Client: Which surface of the target does the binder cover?

Consultant: The target is a HicB family protein from Acaryochloris marina. The binder, a nanobody, lies across its strands, an adjoining loop and the neighbouring helix, a surface that mixes hydrophobic and acidic side chains. All structures and binding effects here are computed predictions, not laboratory measurements.

Client: The target sequence is: MKYKGYESVVEFDANDQIFFGRVLGIRDVIAFDGQTADELKQSFHNVIDDYLADCQQVGKDPSQSK

The starting design is: DVQLQESGGGSVQAGGSLTLSCTASGLVSSIKDVGWYRQAPGKERELIATITKYGITLYKDSVQGRFIITRDNTGDNTKSTVTLQMNRLKPEDTAVYYCNTIGTPTGPGTWGQGTRVTVSS

The two are predicted to dock like this:
């Protein structure tokens, strides 16, 4: 998935029936999950928005996704 | 708003273990993903372990296999305790440890005072 220039990979855990993903191209270990595709997409957006807010607070350049 | 309080820090010899706890107060039902961070003197705070709202875990390589993040529930939290079990501790694990929410719709949580971990050789 893509959001605000960030990419993620998504997997499905069949045992627990959970979609989960991790954000690519950054050093922080950011994960997210959801029981539906819509919840997963919203979770991805939320964790990216949090990352950008943290970067702004500490003056970190968020373009590290490249 | 929700606040997370850290506890369980202390001093331990290298090779020892400690268990940290992250206890929520305020609007507990808004808690989704939770992360453990640490900050050594003169260094940036780093995210070292994450547990998602449904229990998926992700660890930084420096702690993978030694630290275990767990939570009492997934989804809607009526008990809001997230735990970091730290095993085979090393002097480089010495830091102040913080927990915070990740990816909440109401915005980021507030940073607590943290809990100090000192690992002596």
């Amino acid at each position: 998935m893509k959001y605000k220039g960030y990419e993620s990979v998504v997997e499905f855990d069949a045992n627990d029936q959970i979609f989960f993903g991790r954000v690519l191209g950054i050093r922080d270990v950011i994960a997210f999950d959801g029981q539906t595709a819509d919840e997963l997409k919203q979770s991805f957006h939320n964790v990216i928005d949090d990352y950008l807010a943290d970067c702004q607070q500490v003056g970190k350049d968020p373009s590290q996704s490249k | 708003d929700v606040q997370l309080q850290e506890s369980g820090g202390g001093s331990v010899q290298a090779g020892g273990s400690l268990t940290l706890s992250c206890t929520a107060s305020g609007l507990v039902s808004s808690i989704k993903d939770v992360g453990w961070y640490r900050q050594a003197p003169g260094k940036e705070r780093e995210l070292i372990a994450t547990i998602t709202k449904y229990g998926i875990t992700l660890y930084k390589d420096s702690v993978q296999g030694r630290f275990i993040i767990t939570r009492d529930n997934t989804g809607d939290n009526t008990k809001s305790t997230v735990t970091l079990q730290m095993n085979r501790l090393k002097p480089e694990d010495t830091a102040v440890y913080y927990c915070n929410t990740i990816g909440t719709p109401t915005g980021p949580g507030t940073w607590g005072q943290g809990t100090r971990v000192t690992v002596s050789s």

Numbering is sequential along each chain, not by an antibody scheme. Replacements are always in the binder, and the residues they contact are the target's.

In the starting design, Lys53 forms salt bridges with the target's Asp33 and Glu39, Leu58 rests on Arg22, Val29 and Ala31, and Ile102 touches Val47. Evaluate Lys53Tyr with Leu58Met and Ile102Pro: better binder, worse binder, or equivalent?

Consultant: A far worse binder, by prediction. No reliable binding arrangement emerges. Losing a positive charge beside two acidic residues could contribute, but the three replacements cannot be separated.

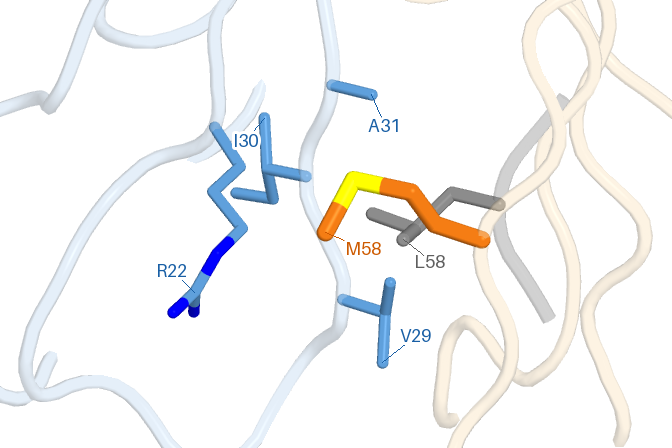
Leu58Met near the target's Arg22, Val29 and Ala31, with the old side chain gray, the new one orange and target residues blue. Each close-up shows one of several predicted models, with close polar atoms joined by dashes; the text follows the consensus of the predictions, so the two can differ.

Client: Ile56, in CDR2, lies against the target's Phe20 and Asp33. Should Ile56Val go into the affinity-maturation round?

Consultant: Yes; it is predicted to boost binding, and this becomes the best design so far. Valine keeps the Phe20 contact and drops the one with Asp33. Perhaps the shorter side chain covers the aromatic ring without crowding the carboxylate.

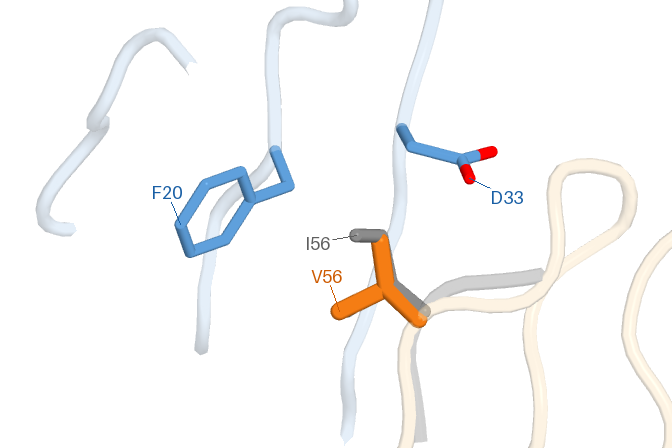
Ile56Val beside the target's Phe20 and Asp33.

Client: Val56 now touches Phe20, and Leu58 still covers Arg22, Val29 and Ala31. I'd welcome your opinion on whether Val56Ile with Leu58Glu pushes affinity up or down.

Consultant: Sharply down, the predictions say, with no convincing placement on the target. Isoleucine was compatible with docking in the starting design, so suspicion falls on glutamate, which would put a charge against hydrophobic Val29 and Ala31.

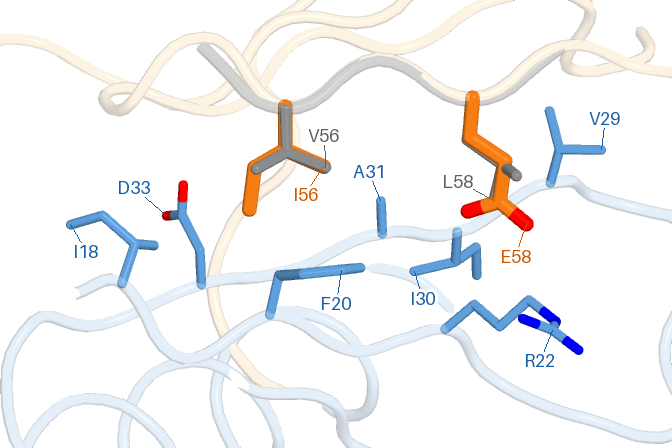
Val56Ile and Leu58Glu laid onto the earlier design's pose, near the target's Phe20, Arg22, Val29 and Ala31.

Client: The binder's Asp33, in CDR1, sits near the target's own Asp33. Thr52 hydrogen-bonds to that target residue and touches Ala31 and Phe32, while Tyr59 grazes Val29. Would a mutant with Asp33Arg, Thr52Arg and Tyr59Val bind less well than the best design so far?

Consultant: Yes, it is expected to bind much less well, and it finds no dependable pose. Arginine may be too long for threonine's close fit against the strand, though any of the three could be responsible.

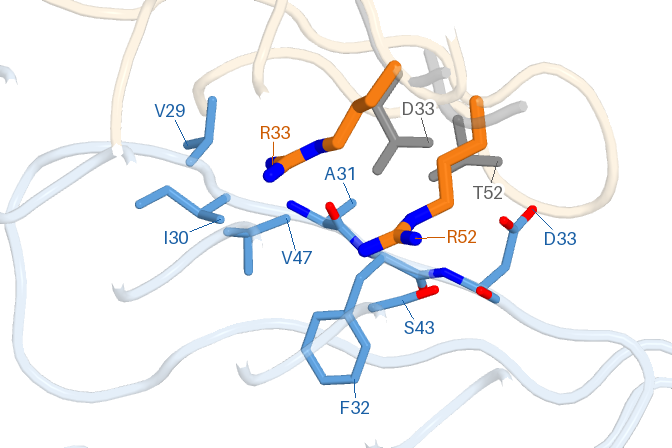
Thr52Arg and Asp33Arg laid onto the earlier design's pose, near the target's Ala31, Phe32 and Asp33.

Client: Tyr59 only brushes Val29, and Pro108 in CDR3 rests on Ala53. Evaluate Tyr59Phe with Pro108Val: better, worse, or equivalent?

Consultant: A worse binder, as modelled. Phe59 still brushes Val29, but Val108 makes no lasting contact, and the binder's Lys53 loses its bonds to the target's Asp33. Proline may help shape the loop, but its role is not isolated.

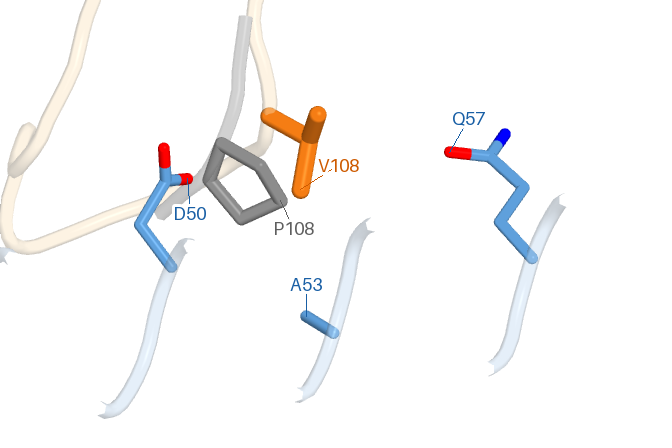
Pro108Val near the target's Asp50, Ala53 and Gln57.

Client: Tyr54, in CDR2, spreads over the target's Ile18, Asp33, Gly34, Gln35 and Glu39. It hydrogen-bonds to Glu39 and, through its backbone, to Asp33. Should Tyr54Phe go into the maturation round?

Consultant: No; it is predicted to undermine binding. The ring keeps most of its contacts but loses Glu39, and neighbouring Lys53 lets go of the target's Asp33. Only a hydroxyl has been removed, so its bond to Glu39 probably matters.

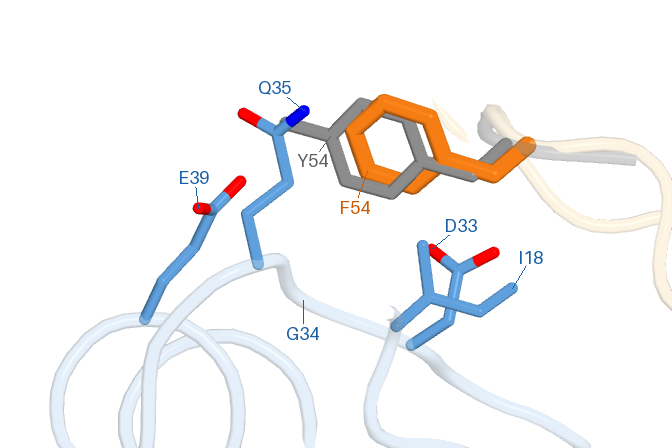
Tyr54Phe among the target's Ile18, Asp33, Gln35 and Glu39.

Client: Lys53 and Tyr54 both engage the target's Asp33 and Glu39, and Lys53 also bonds to Ser43. Does Lys53Arg with Tyr54Arg push affinity up or down?

Consultant: Down, in the prediction. Arg54 forms salt bridges with both acidic residues but loses the Gly34 contact, while Arg53 hardly reaches either acid. Charge alone apparently cannot replace the fit of the original pair.

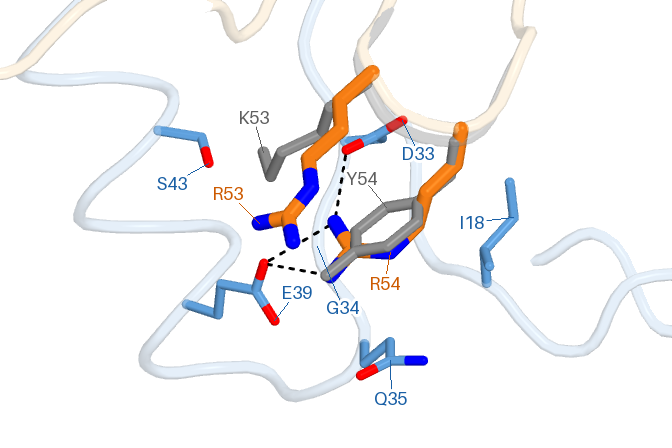
Lys53Arg and Tyr54Arg near the target's Asp33, Glu39 and Ser43.

Client: The binder's Asp33 still faces a like charge on the target's Asp33, and Ile102 in CDR3 touches Val47. Would the Asp33Asn, Ile102Tyr mutant bind less well than the best design so far?

Consultant: No, it is predicted to bind better, and both replacements join Ile56Val in the best design so far. Neutral asparagine removes the likely repulsion. Tyr102 keeps Val47 and adds a hydrogen bond to the backbone of Ala31. The binder's framework gains backbone bonds to the target's Val29 and Lys60, although Lys53 loses its bonds to the target's Asp33. Either replacement, or both, could account for the gain.

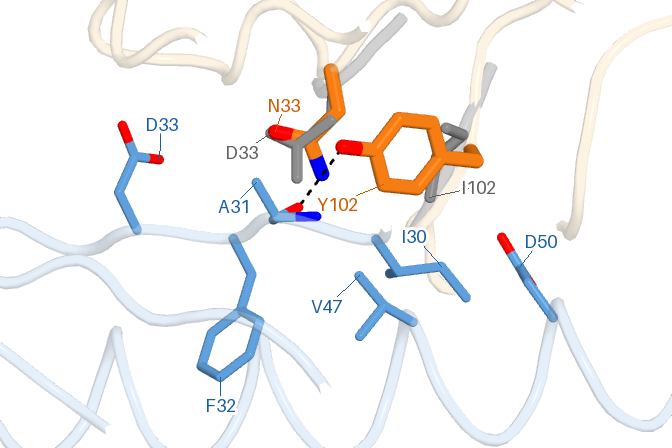
Ile102Tyr and Asp33Asn near the target's Ala31, Asp33 and Val47.

Client: Tyr54 bonds to Glu39, Val56 touches Phe20, and Tyr102 links Ala31 and Val47. Evaluate Tyr54Arg with Val56Ile and Tyr102Phe: better, worse, or equivalent?

Consultant: The computed result is a worse binder. Arg54 again pairs with the target's Asp33 and Glu39, but the binder's Lys53 loses its Glu39 salt bridge. Ile56 adds Ile18, and Phe102 reaches Tyr51 but cannot bond to Ala31. The new contacts seem not to repay the lost ones, though no single replacement can be blamed.

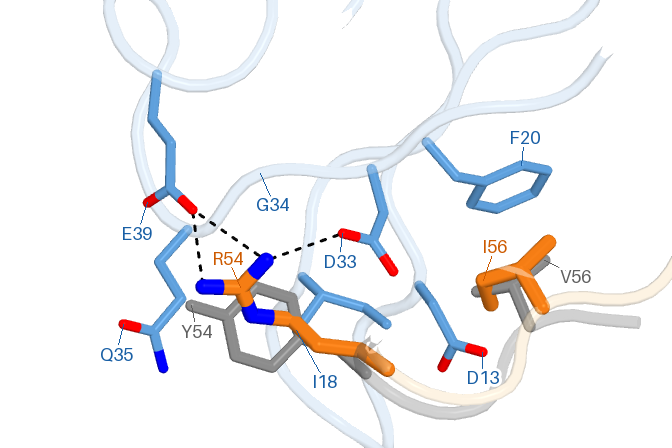
Tyr54Arg and Val56Ile near the target's Ile18, Phe20, Asp33 and Glu39.

Client: Pro105, in CDR3, just skims Asn46 on the helix. Should Pro105Arg go into the maturation round?

Consultant: Optional; predicted binding is about the same, and it is not carried forward. Arginine settles against Asn46 but forms no salt bridge, so its charge seems to go unused.

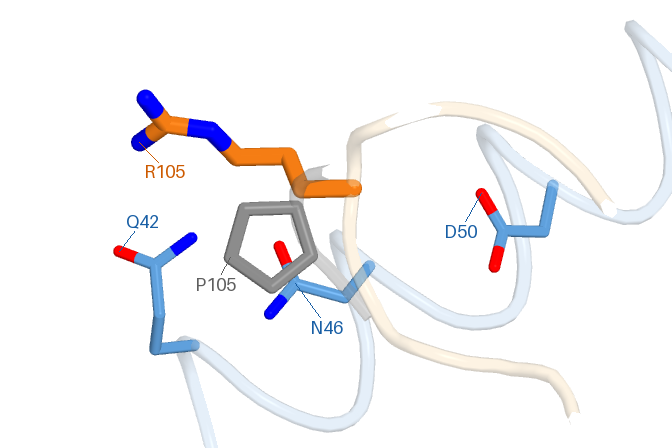
Pro105Arg near the target's Gln42, Asn46 and Asp50.

Client: Ser30 in CDR1 has no stable contact, Thr104 bonds through its backbone to Asp50, and Pro105 skims Asn46. What is your opinion of Ser30Ile, Thr104Tyr and Pro105Arg together: affinity up or down?

Consultant: Up, by prediction, and all three enter the best design so far. Ile30 stays clear of the target, and Tyr104 keeps the backbone bond. Arg105 now forms salt bridges with Asp50 and Asp54, and the binder's Gly103 gains a backbone bond to Asn46. Since arginine alone changed little, its companions may help position it, with adjacent Tyr104 the likelier candidate.

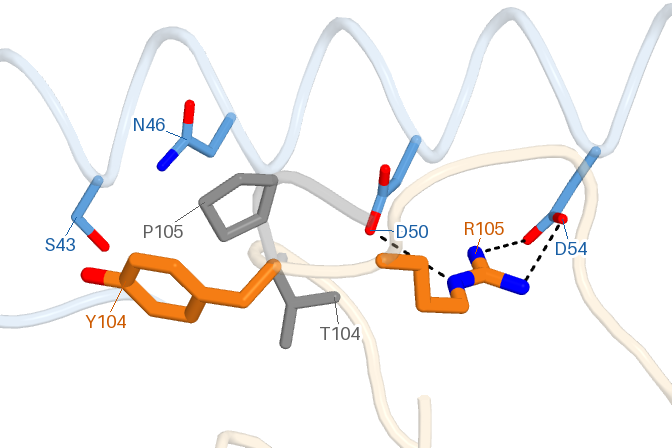
Thr104Tyr and Pro105Arg near the target's Asn46, Asp50 and Asp54.

Client: Gly103 bonds through its backbone to both Asn46 and Asp50. Would Gly103Ser bind less well than the best design so far?

Consultant: Yes, far less well in the model. The Asn46 bond disappears, and the binder's Arg105 loses its salt bridge to Asp54. The loop probably needs glycine's small size or backbone freedom to lie against the helix.

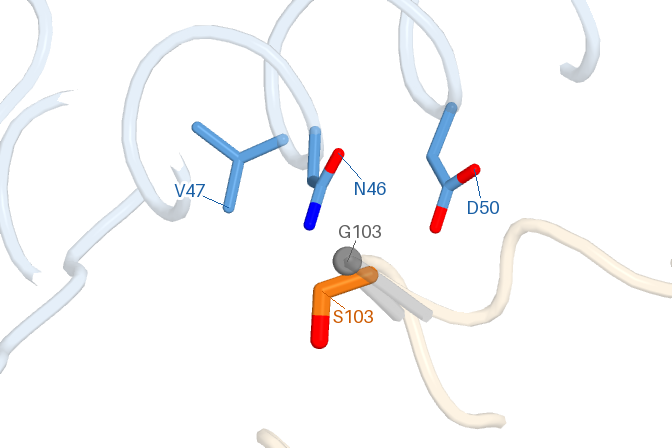
Gly103Ser beside the target's Asn46, Val47 and Asp50.

Client: Thr50 touches Ala31, Leu58 covers Arg22, Val29 and Ala31, and Arg105 pairs with Asp50 and Asp54. Evaluate Thr50Ile with Leu58Ile and Arg105Leu: better, worse, or equivalent?

Consultant: A much worse binder is predicted, with no trustworthy docked structure. Leucine cannot make the salt bridges, and the two isoleucines may fit poorly around Ala31, but their shares are unknown.

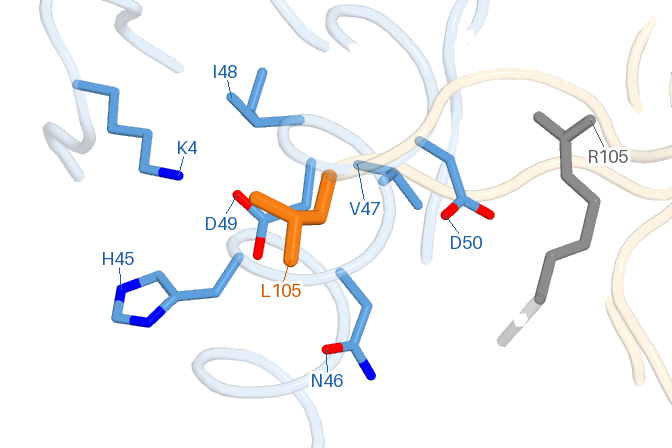
Arg105Leu laid onto the earlier design's pose, near the target's Asn46, Asp49 and Asp50.

Client: Tyr54 still stretches from Ile18 to Glu39. Should Tyr54Ile go into the maturation round?

Consultant: No; it is expected to weaken binding. Isoleucine touches only the target's Ile18 and Asp33, and both hydrogen bonds are gone. Hydrophobicity without tyrosine's reach and polar tip seems insufficient.

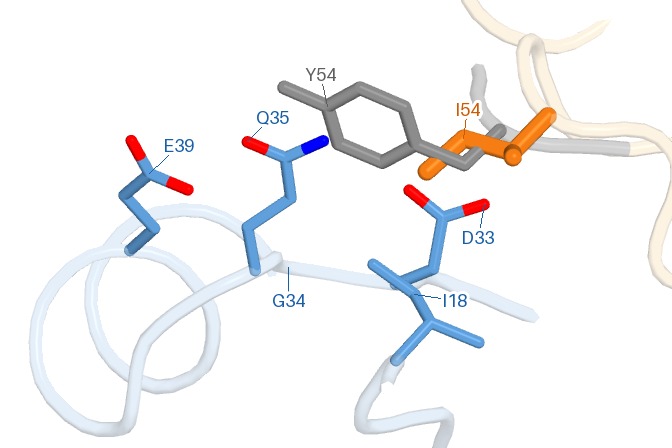
Tyr54Ile near the target's Ile18, Asp33 and Glu39.

Client: With that tyrosine bonded to the target's acidic Asp33 and Glu39, would you say Tyr54Lys pushes affinity up or down?

Consultant: Steeply down, as computed. Lysine keeps the backbone bond but forms no salt bridge, and it loses Gly34 and Glu39. A flexible chain probably substitutes poorly for the flat ring, though the contacts do not fully explain so large a drop.

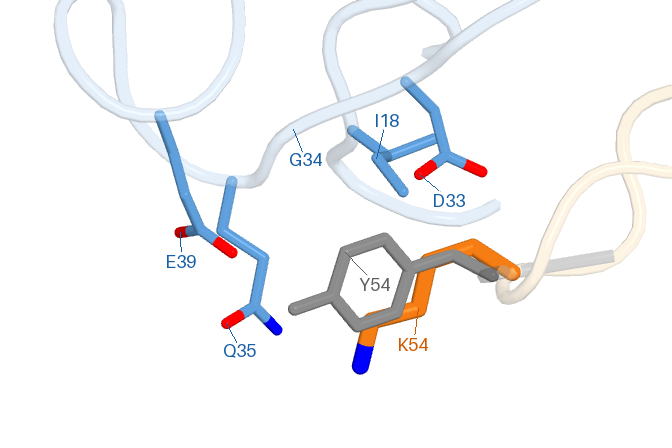
Tyr54Lys among the target's Ile18, Asp33, Gln35 and Glu39.

Client: Thr50 touches Ala31, Tyr102 bonds to Ala31 and touches Val47, and Gly109 in CDR3 makes backbone bonds to Asp54 and Gln57. Would a mutant with Thr50Phe, Tyr102Ile and Gly109Arg bind less well than the best design so far?

Consultant: Yes, predicted binding is far weaker. Phe50 adds a contact with the target's Ile30, and Arg109 forms salt bridges with Asp50 and Asp54. However, Ile102 loses Ala31, and the framework loses backbone bonds to the target's Asp28 and Lys60. The added bulk may shift the binder, but the replacements are not separable.

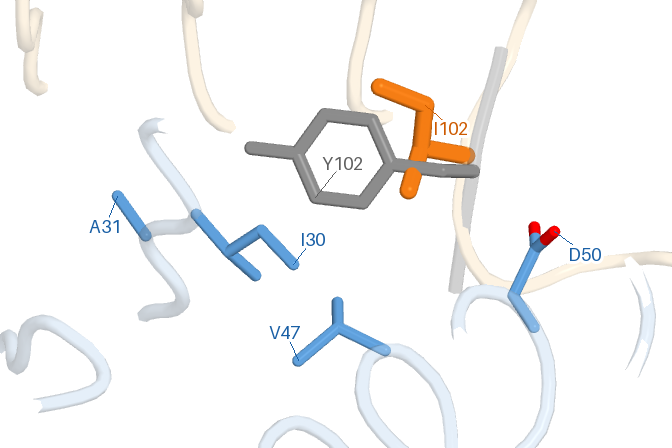
Tyr102Ile near the target's Ile30, Ala31, Val47 and Asp50.

Client: Tyr54 lies across the target's Gly34 and Gln35 and bonds to Glu39. Evaluate Tyr54Asn: better, worse, or equivalent?

Consultant: Worse, according to the prediction. Asparagine hydrogen-bonds to the target's Asp33, and the binder's Lys53 regains its bonds there, but position 54 no longer reaches Gly34, Gln35 or Glu39. Every substitute seems to supply only part of what tyrosine offers.

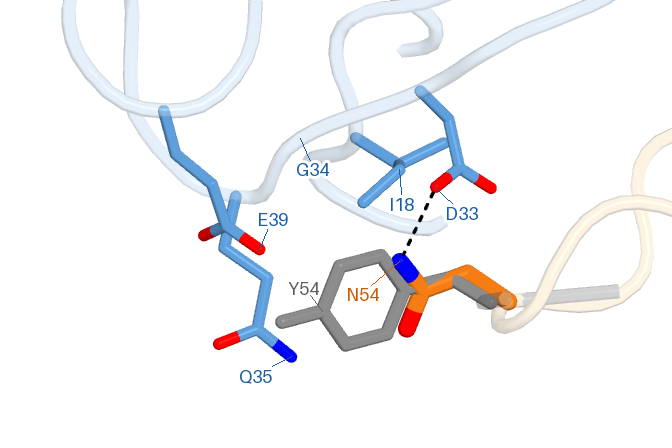
Tyr54Asn near the target's Ile18, Asp33 and Glu39.

Client: Which design is best overall?

Consultant: The one carrying Ser30Ile, Asp33Asn, Ile56Val, Ile102Tyr, Thr104Tyr and Pro105Arg. It is predicted to bind far better than the start, with a confidently modelled interface.

Its sequence is: DVQLQESGGGSVQAGGSLTLSCTASGLVSIIKNVGWYRQAPGKERELIATITKYGVTLYKDSVQGRFIITRDNTGDNTKSTVTLQMNRLKPEDTAVYYCNTYGYRTGPGTWGQGTRVTVSS

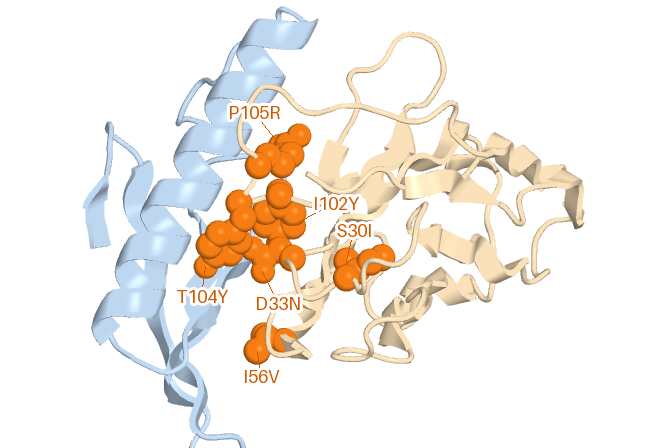
The final complex, with the target pale blue, the binder pale orange and side chains that differ from the start as orange spheres.

Client: What does this target want from a binder?

Consultant: Along the strands, the predictions favor tyrosine at binder position 54, with its ring over the target's Ile18, Gly34 and Gln35 and its hydroxyl toward Glu39. Around it, the best design has compact Thr52 bonded to the target's Asp33, Lys53 paired with Glu39, small hydrophobic Val56 on Phe20, and Leu58 over Val29 and Ala31. Framework Arg45 and Leu47 add backbone bonds to the target's loops.

Along the helix, they favor glycine at binder position 103 against Asn46 and Asp50, and arginine at 105 for Asp50 and Asp54, provided the loop presents it suitably. Tyr102 together with neutral Asn33 suits the surface between strand and helix.

They argue against replacing the binder's Tyr54 or Gly103. Less certainly, since these came with other changes, they discourage an acid at binder position 33 or 58 and extra bulk at 50 or 52. On this acidic surface, added positive charge appears to help only where the close fit and hydrogen bonds survive.